# Nanobody contacts on a bacterial DUF1801 domain-containing protein

Target, a DUF1801 domain-containing protein from bacteria: MSPAPQPHIPEVEAWFATTGDREPDLRAVDALIREHAPHLRPAMSGDMIGYGLIDYRPRSAKETRQLPILSLANQKRHMSLYACAVIDGEYVAELYADRLGSVSCGKSCIRFTRADRLDQAGLAEMLATIDERYARGDTLYG

Starting nanobody, numbered sequentially along the chain: QVQLQESGGGLVQAGGSLRLSCAASGSISSSFYVGWYRQAPGKQREFVAISKGSTRPYAGSVKGRFTISRDNAKNTVYLQMNSLEPEDTAVYYCNVSRGFLSYWGQGTQVTVSA

A model of the two together, with the target as the first chain:
Amino acid sequence: MSPAPQPHIPEVEAWFATTGDREPDLRAVDALIREHAPHLRPAMSGDMIGYGLIDYRPRSAKETRQLPILSLANQKRHMSLYACAVIDGEYVAELYADRLGSVSCGKSCIRFTRADRLDQAGLAEMLATIDERYARGDTLYG
Amino acid sequence: QVQLQESGGGLVQAGGSLRLSCAASGSISSSFYVGWYRQAPGKQREFVAISKGSTRPYAGSVKGRFTISRDNAKNTVYLQMNSLEPEDTAVYYCNVSRGFLSYWGQGTQVTVSA
């Protein structure tokens, strides 16, 4: 067995405690994100783990919000990896849709019922692409 | 849109207790992720307790002393704080989240004197 990844901050660890039977799957995807997108630092964003939180101020809002480039969610009927990164006018998740495994893929949302339904190689490439663009300072929101 | 209003803060001597309330303007179901956070002067906001379904994790520094609970019929979240210490002095914030939606209250001051 590979060594466990470094512990998350207490808030994120508390979040994992709320995920029940899905905890192993969610931790497996989190580990891939941390391995292949290490510049996207994790923190809680609402009821999801956000990776790569950036400051964002919607045009009509008076306050800055933090929005993640990636979000890992535990939802009623499935788990989701949201990837809001846009490259050359296309969501990166759409560019990789054929290579993500036996999963449901929308524009910016990868829905899965088990981590072993994801294609790890395809997901790793998508994550690394996002991480590289983020690390060099590219604008990733569309 | 959900608006949140905290209450129940105040001045208390070390060893005392307070019960914080967070009233929501809209319906809060068991599917909502709710939590209490706190921020002392000059520090970053920190996690205190969260509740989702039947699971209620706590920060290590408050475990065994604080209890989060909720009354969904009243759209209210509570934080019972026992055995208070001066280090618990902070503004306490309520948070309610579901998906991308996250709502914060304005905070209530808790001051624990030695």
């Amino acid at each position: 067995m590979s060594p466990a990844p470094q512990p998350h901050i207490p808030e994120v660890e508390a979040w994992f405690a709320t995920t029940g039977d899905r905890e192993p799957d969610l931790r497996a995807v989190d580990a891939l994100i941390r391995e292949h997108a290490p510049h996207l630092r994790p923190a809680m964003s609402g009821d999801m783990i956000g990776y790569g939180l950036i400051d964002y101020r919607p045009r009509s809002a008076k306050e800055t919000r933090q929005l993640p480039i990636l979000s890992l969610a535990n939802q009623k009927r499935h788990m989701s990896l949201y990837a809001c990164a846009v490259i050359d006018g296309e969501y990166v998740a759409e560019l990789y849709a054929d290579r993500l495994g036996s999963v449901s893929c929308g524009k910016s949302c990868i829905r899965f019922t088990r981590a072993d339904r994801l294609d790890q190689a395809g997901l790793a490439e998508m994550l690394a692409t996002i991480d590289e663009r983020y690390a060099r300072g590219d604008t990733l929101y569309g | 849109q959900v608006q949140l209003q905290e209450s129940g803060g105040g001045l208390v001597q070390a060893g005392g207790s307070l019960r914080l309330s967070c009233a929501a303007s809209g319906s809060i179901s068991s599917s909502f992720y709710v939590g209490w956070y706190r921020q002392a002067p000059g520090k970053q906001r920190e996690f205190v307790a969260i509740s989702k379904g039947s699971t209620r994790p706590y920060a290590g520094s408050v475990k065994g002393r604080f209890t989060i609970s909720r009354d969904n019929a009243k759209n209210t979240v509570y934080l019972q704080m026992n055995s208070l210490e001066p280090e618990d002095t902070a503004v306490y914030y309520c948070n309610v989240s579901r998906g991308f939606l996250s709502y914060w209250g304005q905070g209530t001051q808790v001051t624990v004197s030695a």

Every structure and outcome here is computed, and none comes from a binding experiment.

## The target's helix and G46–D47 loop

The mutant I50->V + S97->I is predicted to impair binding severely relative to the starting design, which serves as the template. In the template, CDR2 residue I50 grazes A14 and T18 on a target helix, and CDR3 residue S97 lies against G46 in a target loop. A branched isoleucine may crowd that loop, but the mutant has no reliable placement on the target, so neither change can be singled out.

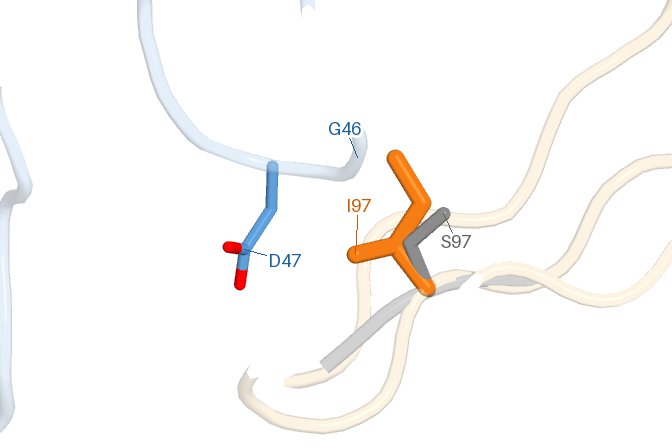
S97->I overlaid on the template's pose near target G46 and D47, with the old side chain gray, the new one orange and target residues blue. Throughout, dashed lines are the polar contacts of just the one model drawn; a bond that most other predictions lack is treated as absent in the text.

With K52->G + S54->P + P57->D + R98->K, the modelled interaction gets much weaker and the binding mode becomes uncertain. The template's K52 meets target T18 and its P57 covers A14 and T18, while S54 has no steady contact and R98 only brushes D47. Removing the lysine side chain and putting a charge against a largely nonpolar patch plausibly undermines CDR2's hold on the helix.

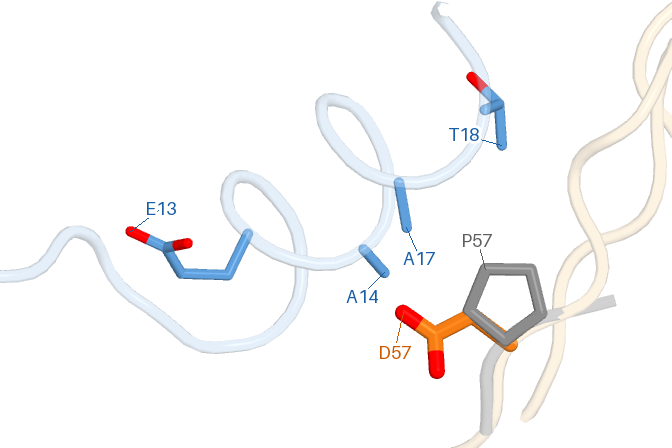
P57->D overlaid on the template's pose beside target E13, A14, A17 and T18.

Y33->Q + T55->L + S97->F + F100->P is also predicted to impair binding heavily. It alters the binder's Y33 in CDR1, which rests on target W15 and D47, and F100 in CDR3, which rests on M48 and Y82, along with the contacts of T55 to T18 and S97 to G46. No dependable complex emerges, perhaps because two aromatic contacts go while CDR3 takes on a rigid proline.

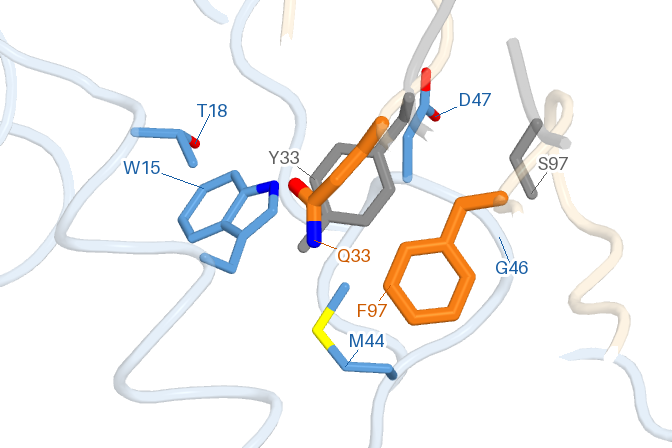
Y33->Q and S97->F with target W15, T18, M44, G46 and D47.

## CDR3 and the strands around M48 and Y82

The modelled interaction gets far weaker with Y33->Q + F100->G. Glutamine offers target W15 and D47 less surface than the tyrosine ring, and glycine leaves no side chain for M48 and Y82. The mutant cannot be placed with confidence, suggesting that at least one of these binder positions needs hydrophobic bulk.

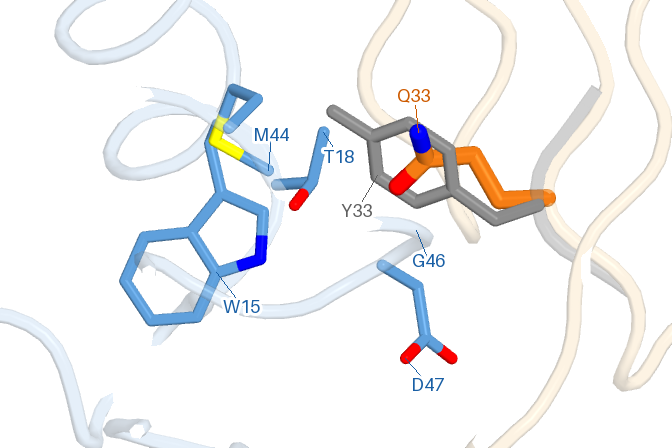
Y33->Q overlaid on the template's pose near target W15, M44, G46 and D47.

A large predicted impairment of binding follows Y33->D + T55->L + R98->P + G99->R. The template's G99 hydrogen-bonds to target D47 through its backbone, an arrangement that a neighboring proline could distort. The new D33 would also bring a negative charge close to D47. Both explanations are tentative, since the mutant has no well-defined pose.

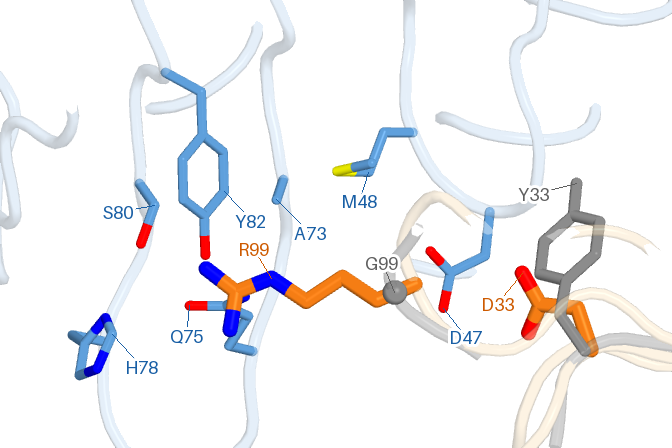
G99->R and Y33->D overlaid on the template's pose near target D47, M48, Q75 and Y82.

For T55->L + F100->L, the modelled interaction again gets much weaker, with no trustworthy pose. Leucine keeps binder position 100 hydrophobic but lacks the flat ring that lies against target M48 and Y82. Shape may therefore matter here, although the change at 55, opposite T18, could also contribute.

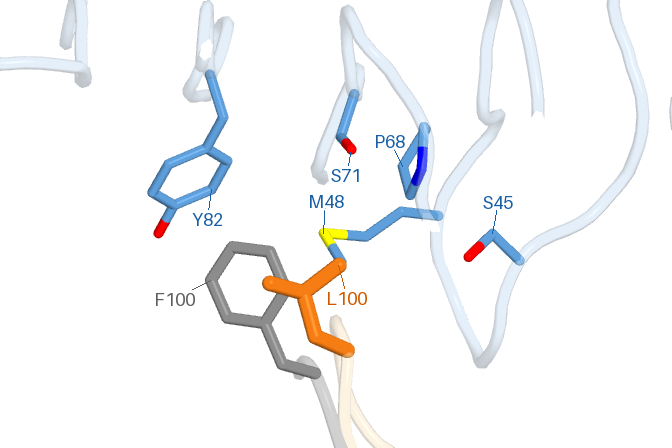
F100->L overlaid on the template's pose among target S45, M48, S71 and Y82.

T55->I + G99->N is predicted to improve binding, and this mutant becomes the template. The binder's I55 touches target T18 as threonine did, keeping a beta-branched shape. N99 retains the backbone hydrogen bond to D47 and adds a hydrogen bond to target Q75, a natural partner for an amide. That bond is a plausible source of the gain, though the two changes are not tested apart.

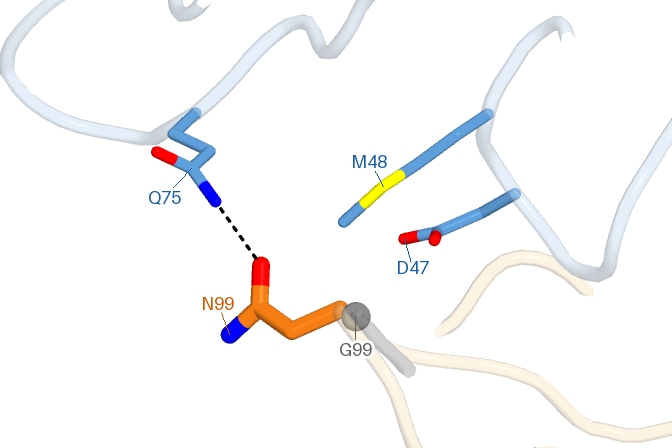
G99->N with target D47, M48 and Q75.

The modelled interaction gets far weaker with Y33->V + N99->W. The binder's V33 keeps target D47 but no longer reaches W15. W99 bonds to D47 through its backbone, now including a main-chain-to-main-chain link, and leans on Q75 without hydrogen-bonding to it. Elsewhere, binder I50 gains contact with A14, but F100 loses Y82. The bulky indole may nudge CDR3 off its seat on the strands.

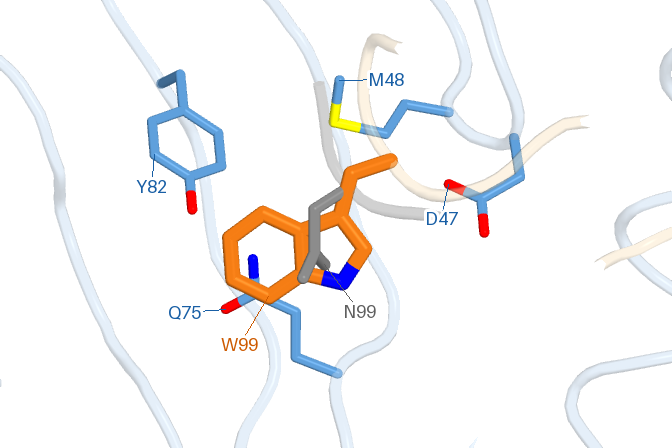
N99->W with target D47, M48, Q75 and Y82.

## Across the helix and the loop

I50->V + K52->Y is predicted to impair binding sharply. The template's I50 lightly touches target E11, A14 and T18, and its K52 lies against T18. Valine shortens the first side chain, while tyrosine replaces a flexible, positive residue with a stiff ring near an acidic surface. Without a credible pose, their effects cannot be separated.

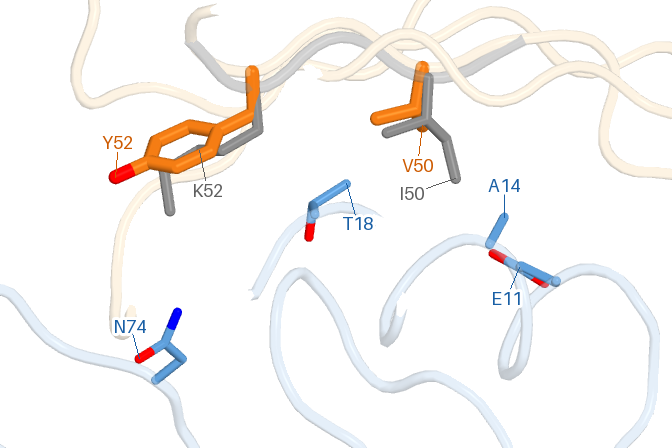
I50->V and K52->Y overlaid on the template's pose near target E11, A14, T18 and N74.

With Y33->Q + I55->T + S97->P + S102->T, the modelled interaction gets much weaker and no pose is convincing. Threonine at 55 is simply the starting residue, and S102 only skims target G46. Likelier causes are the loss of the binder's Y33 ring and a proline that constrains CDR3 where S97 fits against G46 and D47.

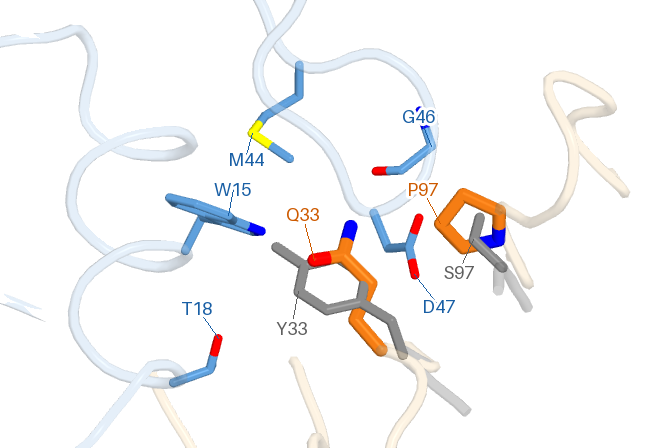
Y33->Q and S97->P overlaid on the template's pose near target W15, M44, G46 and D47.

Binding is predicted to be greatly impaired by I50->V + P57->M + S97->Y + S102->E. The template's compact P57 sits against target A14, A17 and T18, a fit that flexible methionine may not reproduce. Tyrosine adds bulk beside G46, and glutamate brings negative charge toward the loop carrying D47. These remain possibilities, as the mutant finds no clear position.

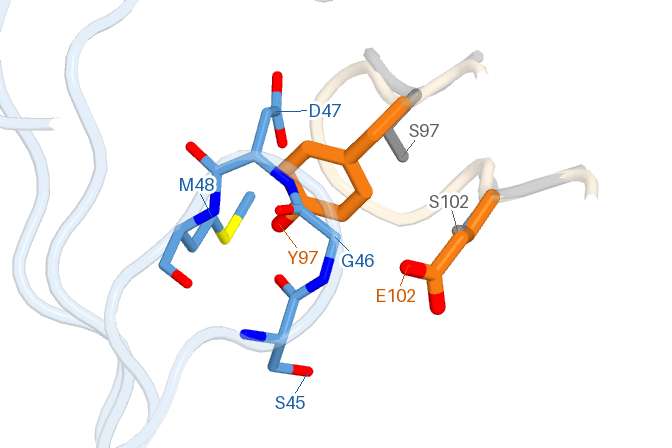
S97->Y and S102->E overlaid on the template's pose along target S45, G46, D47 and M48.

Y33->D + I55->P + P57->L + F100->I makes the modelled interaction far weaker, leaving its geometry unresolved. Moving a proline within CDR2 could reshape the stretch that meets target A14, A17 and T18. The binder also gives up its rings against W15 and D47 and against M48 and Y82, so there are several candidate causes.

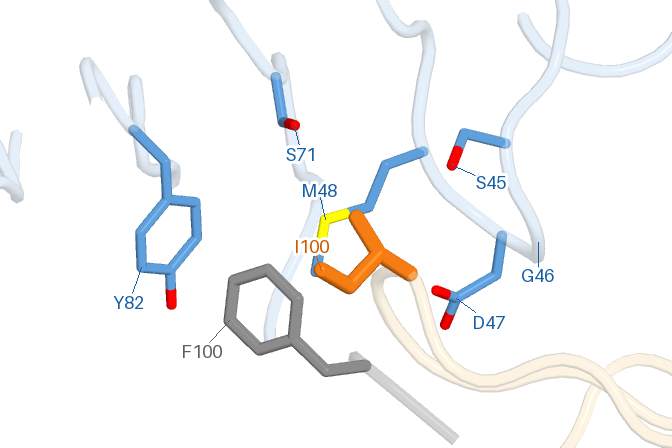
F100->I overlaid on the template's pose near target D47, M48, S71 and Y82.

## CDR1 beside W15 and D47

The mutant F32->H + Y33->L + I55->T + N99->G is predicted to improve binding and becomes the template. Binder positions 55 and 99 return to their starting residues: T55 still meets target T18, and G99 gives up the Q75 bond while its backbone bonds to D47, including main chain to main chain. L33 keeps D47 and lets go of W15, and neither residue at 32 makes a steady contact.

Elsewhere, binder K52 gains a salt bridge with D47, and I50 settles against A14. Leucine may leave room for this closer fit. Smaller size alone is an incomplete explanation, since the earlier valine mutant shows no such salt bridge, and H32 may contribute indirectly.

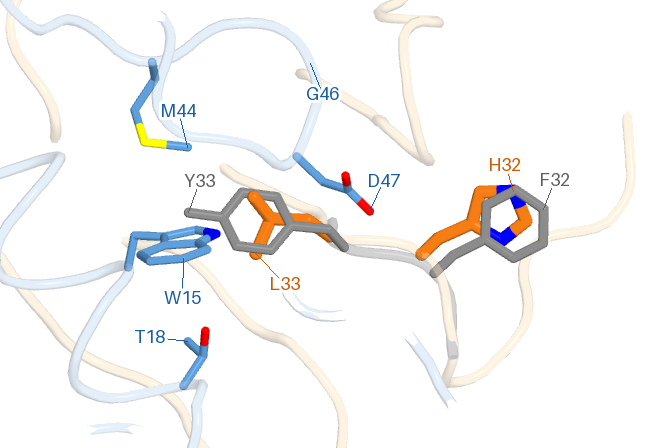
Y33->L and F32->H with target W15, T18, M44, G46 and D47.

L33->Y + S102->P is predicted to impair binding severely, and no reliable pose remains. Tyrosine replaces the leucine against target D47 and might disturb the salt bridge from binder K52. Yet earlier templates bind with Y33 in the models, so suspicion also falls on proline. S102 has only a glancing contact with G46, but stiffening it could bend CDR3.

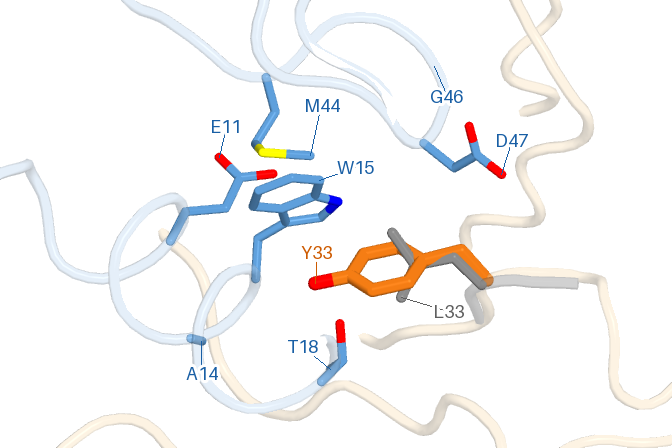
L33->Y overlaid on the template's pose near target W15, T18, M44 and D47.

## CDR2 and the framework along the helix

The modelled interaction gets weaker with I50->F + P57->N + R98->H + F100->M. The binder's F50 keeps target A14 and reaches E11 and M44 but loses T18, and the hydrogen bond from framework Y37 to E11 disappears, possibly displaced by the new ring. N57 holds A14 without A17 or T18, and M100 holds M48 without Y82. H98 brushes D47 as arginine did. The new contacts apparently fail to offset the losses on both helix and strands.

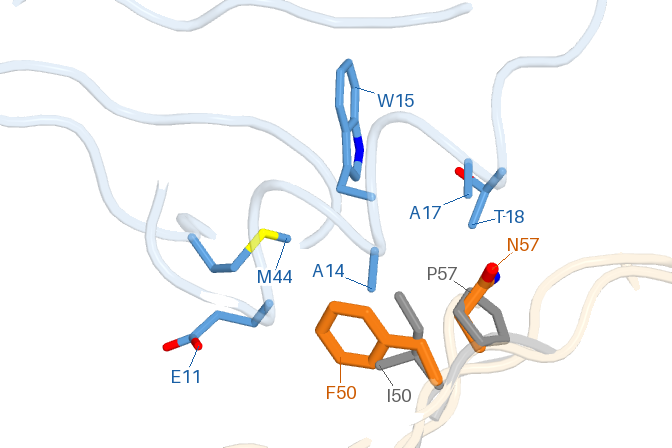
I50->F and P57->N with target E11, A14, A17, T18 and M44.

For T55->Y + S97->H + R98->K + G99->H, the prediction is strongly impaired binding with no settled pose. Rings replace three small binder residues: T55 against target T18, S97 against G46 and D47, and G99, whose backbone bonds to D47. Crowding is a reasonable guess, although no single change is isolated.

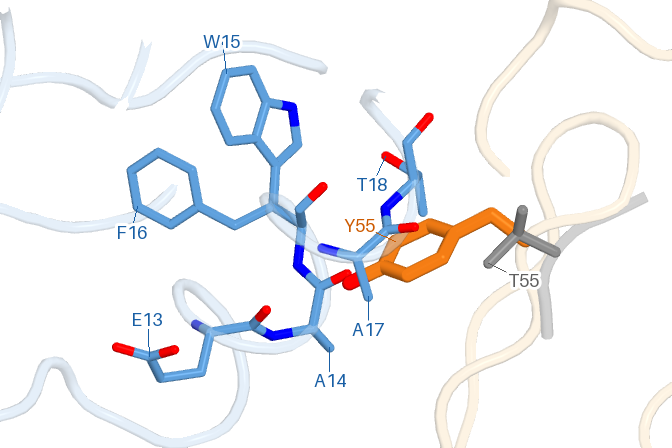
T55->Y overlaid on the template's pose beside target A14, W15, A17 and T18.

## What this target wants from a binder

The best design overall differs from the start only by F32->H + Y33->L. Its modelled interaction is far stronger than the starting one, and its predicted interface is moderately confident.

Final nanobody: QVQLQESGGGLVQAGGSLRLSCAASGSISSSHLVGWYRQAPGKQREFVAISKGSTRPYAGSVKGRFTISRDNAKNTVYLQMNSLEPEDTAVYYCNVSRGFLSYWGQGTQVTVSA

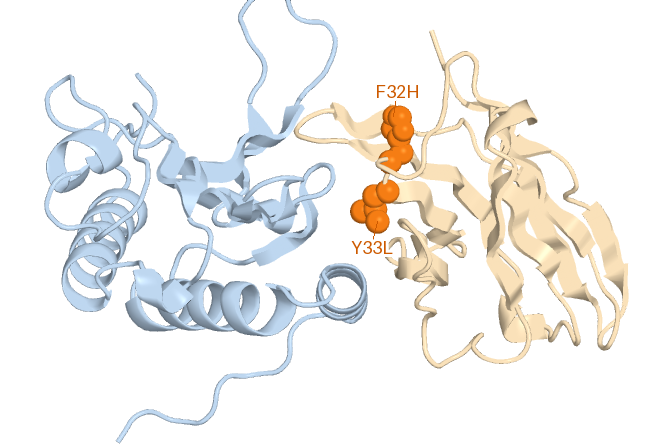
The whole final complex, with the target pale blue, the binder pale orange and side chains that differ from the start as orange spheres.

At the target's G46–D47 loop, the predictions favor leucine at binder position 33, together with H32, and a lysine at 52 that can pair with D47. They favor a small serine at 97 and a backbone at 99 positioned to hydrogen-bond to D47. Glycine and asparagine both serve at 99, whereas larger residues appear only in weaker mutants.

Along the helix, they favor compact side chains against A14, A17 and T18: isoleucine at 50, threonine or isoleucine at 55, and proline at 57. Framework Y37 hydrogen-bonds to E11 and F47 covers P10, E11 and A14, though neither is varied. On the strands, they favor phenylalanine at 100, spanning M48 and Y82.

Most mutants combine changes and lack a dependable pose, so the cautions are provisional. The predictions argue against polar or acidic residues at 33, bulk at 97, new prolines in CDR2 or CDR3, and removing the aromatic ring at 100.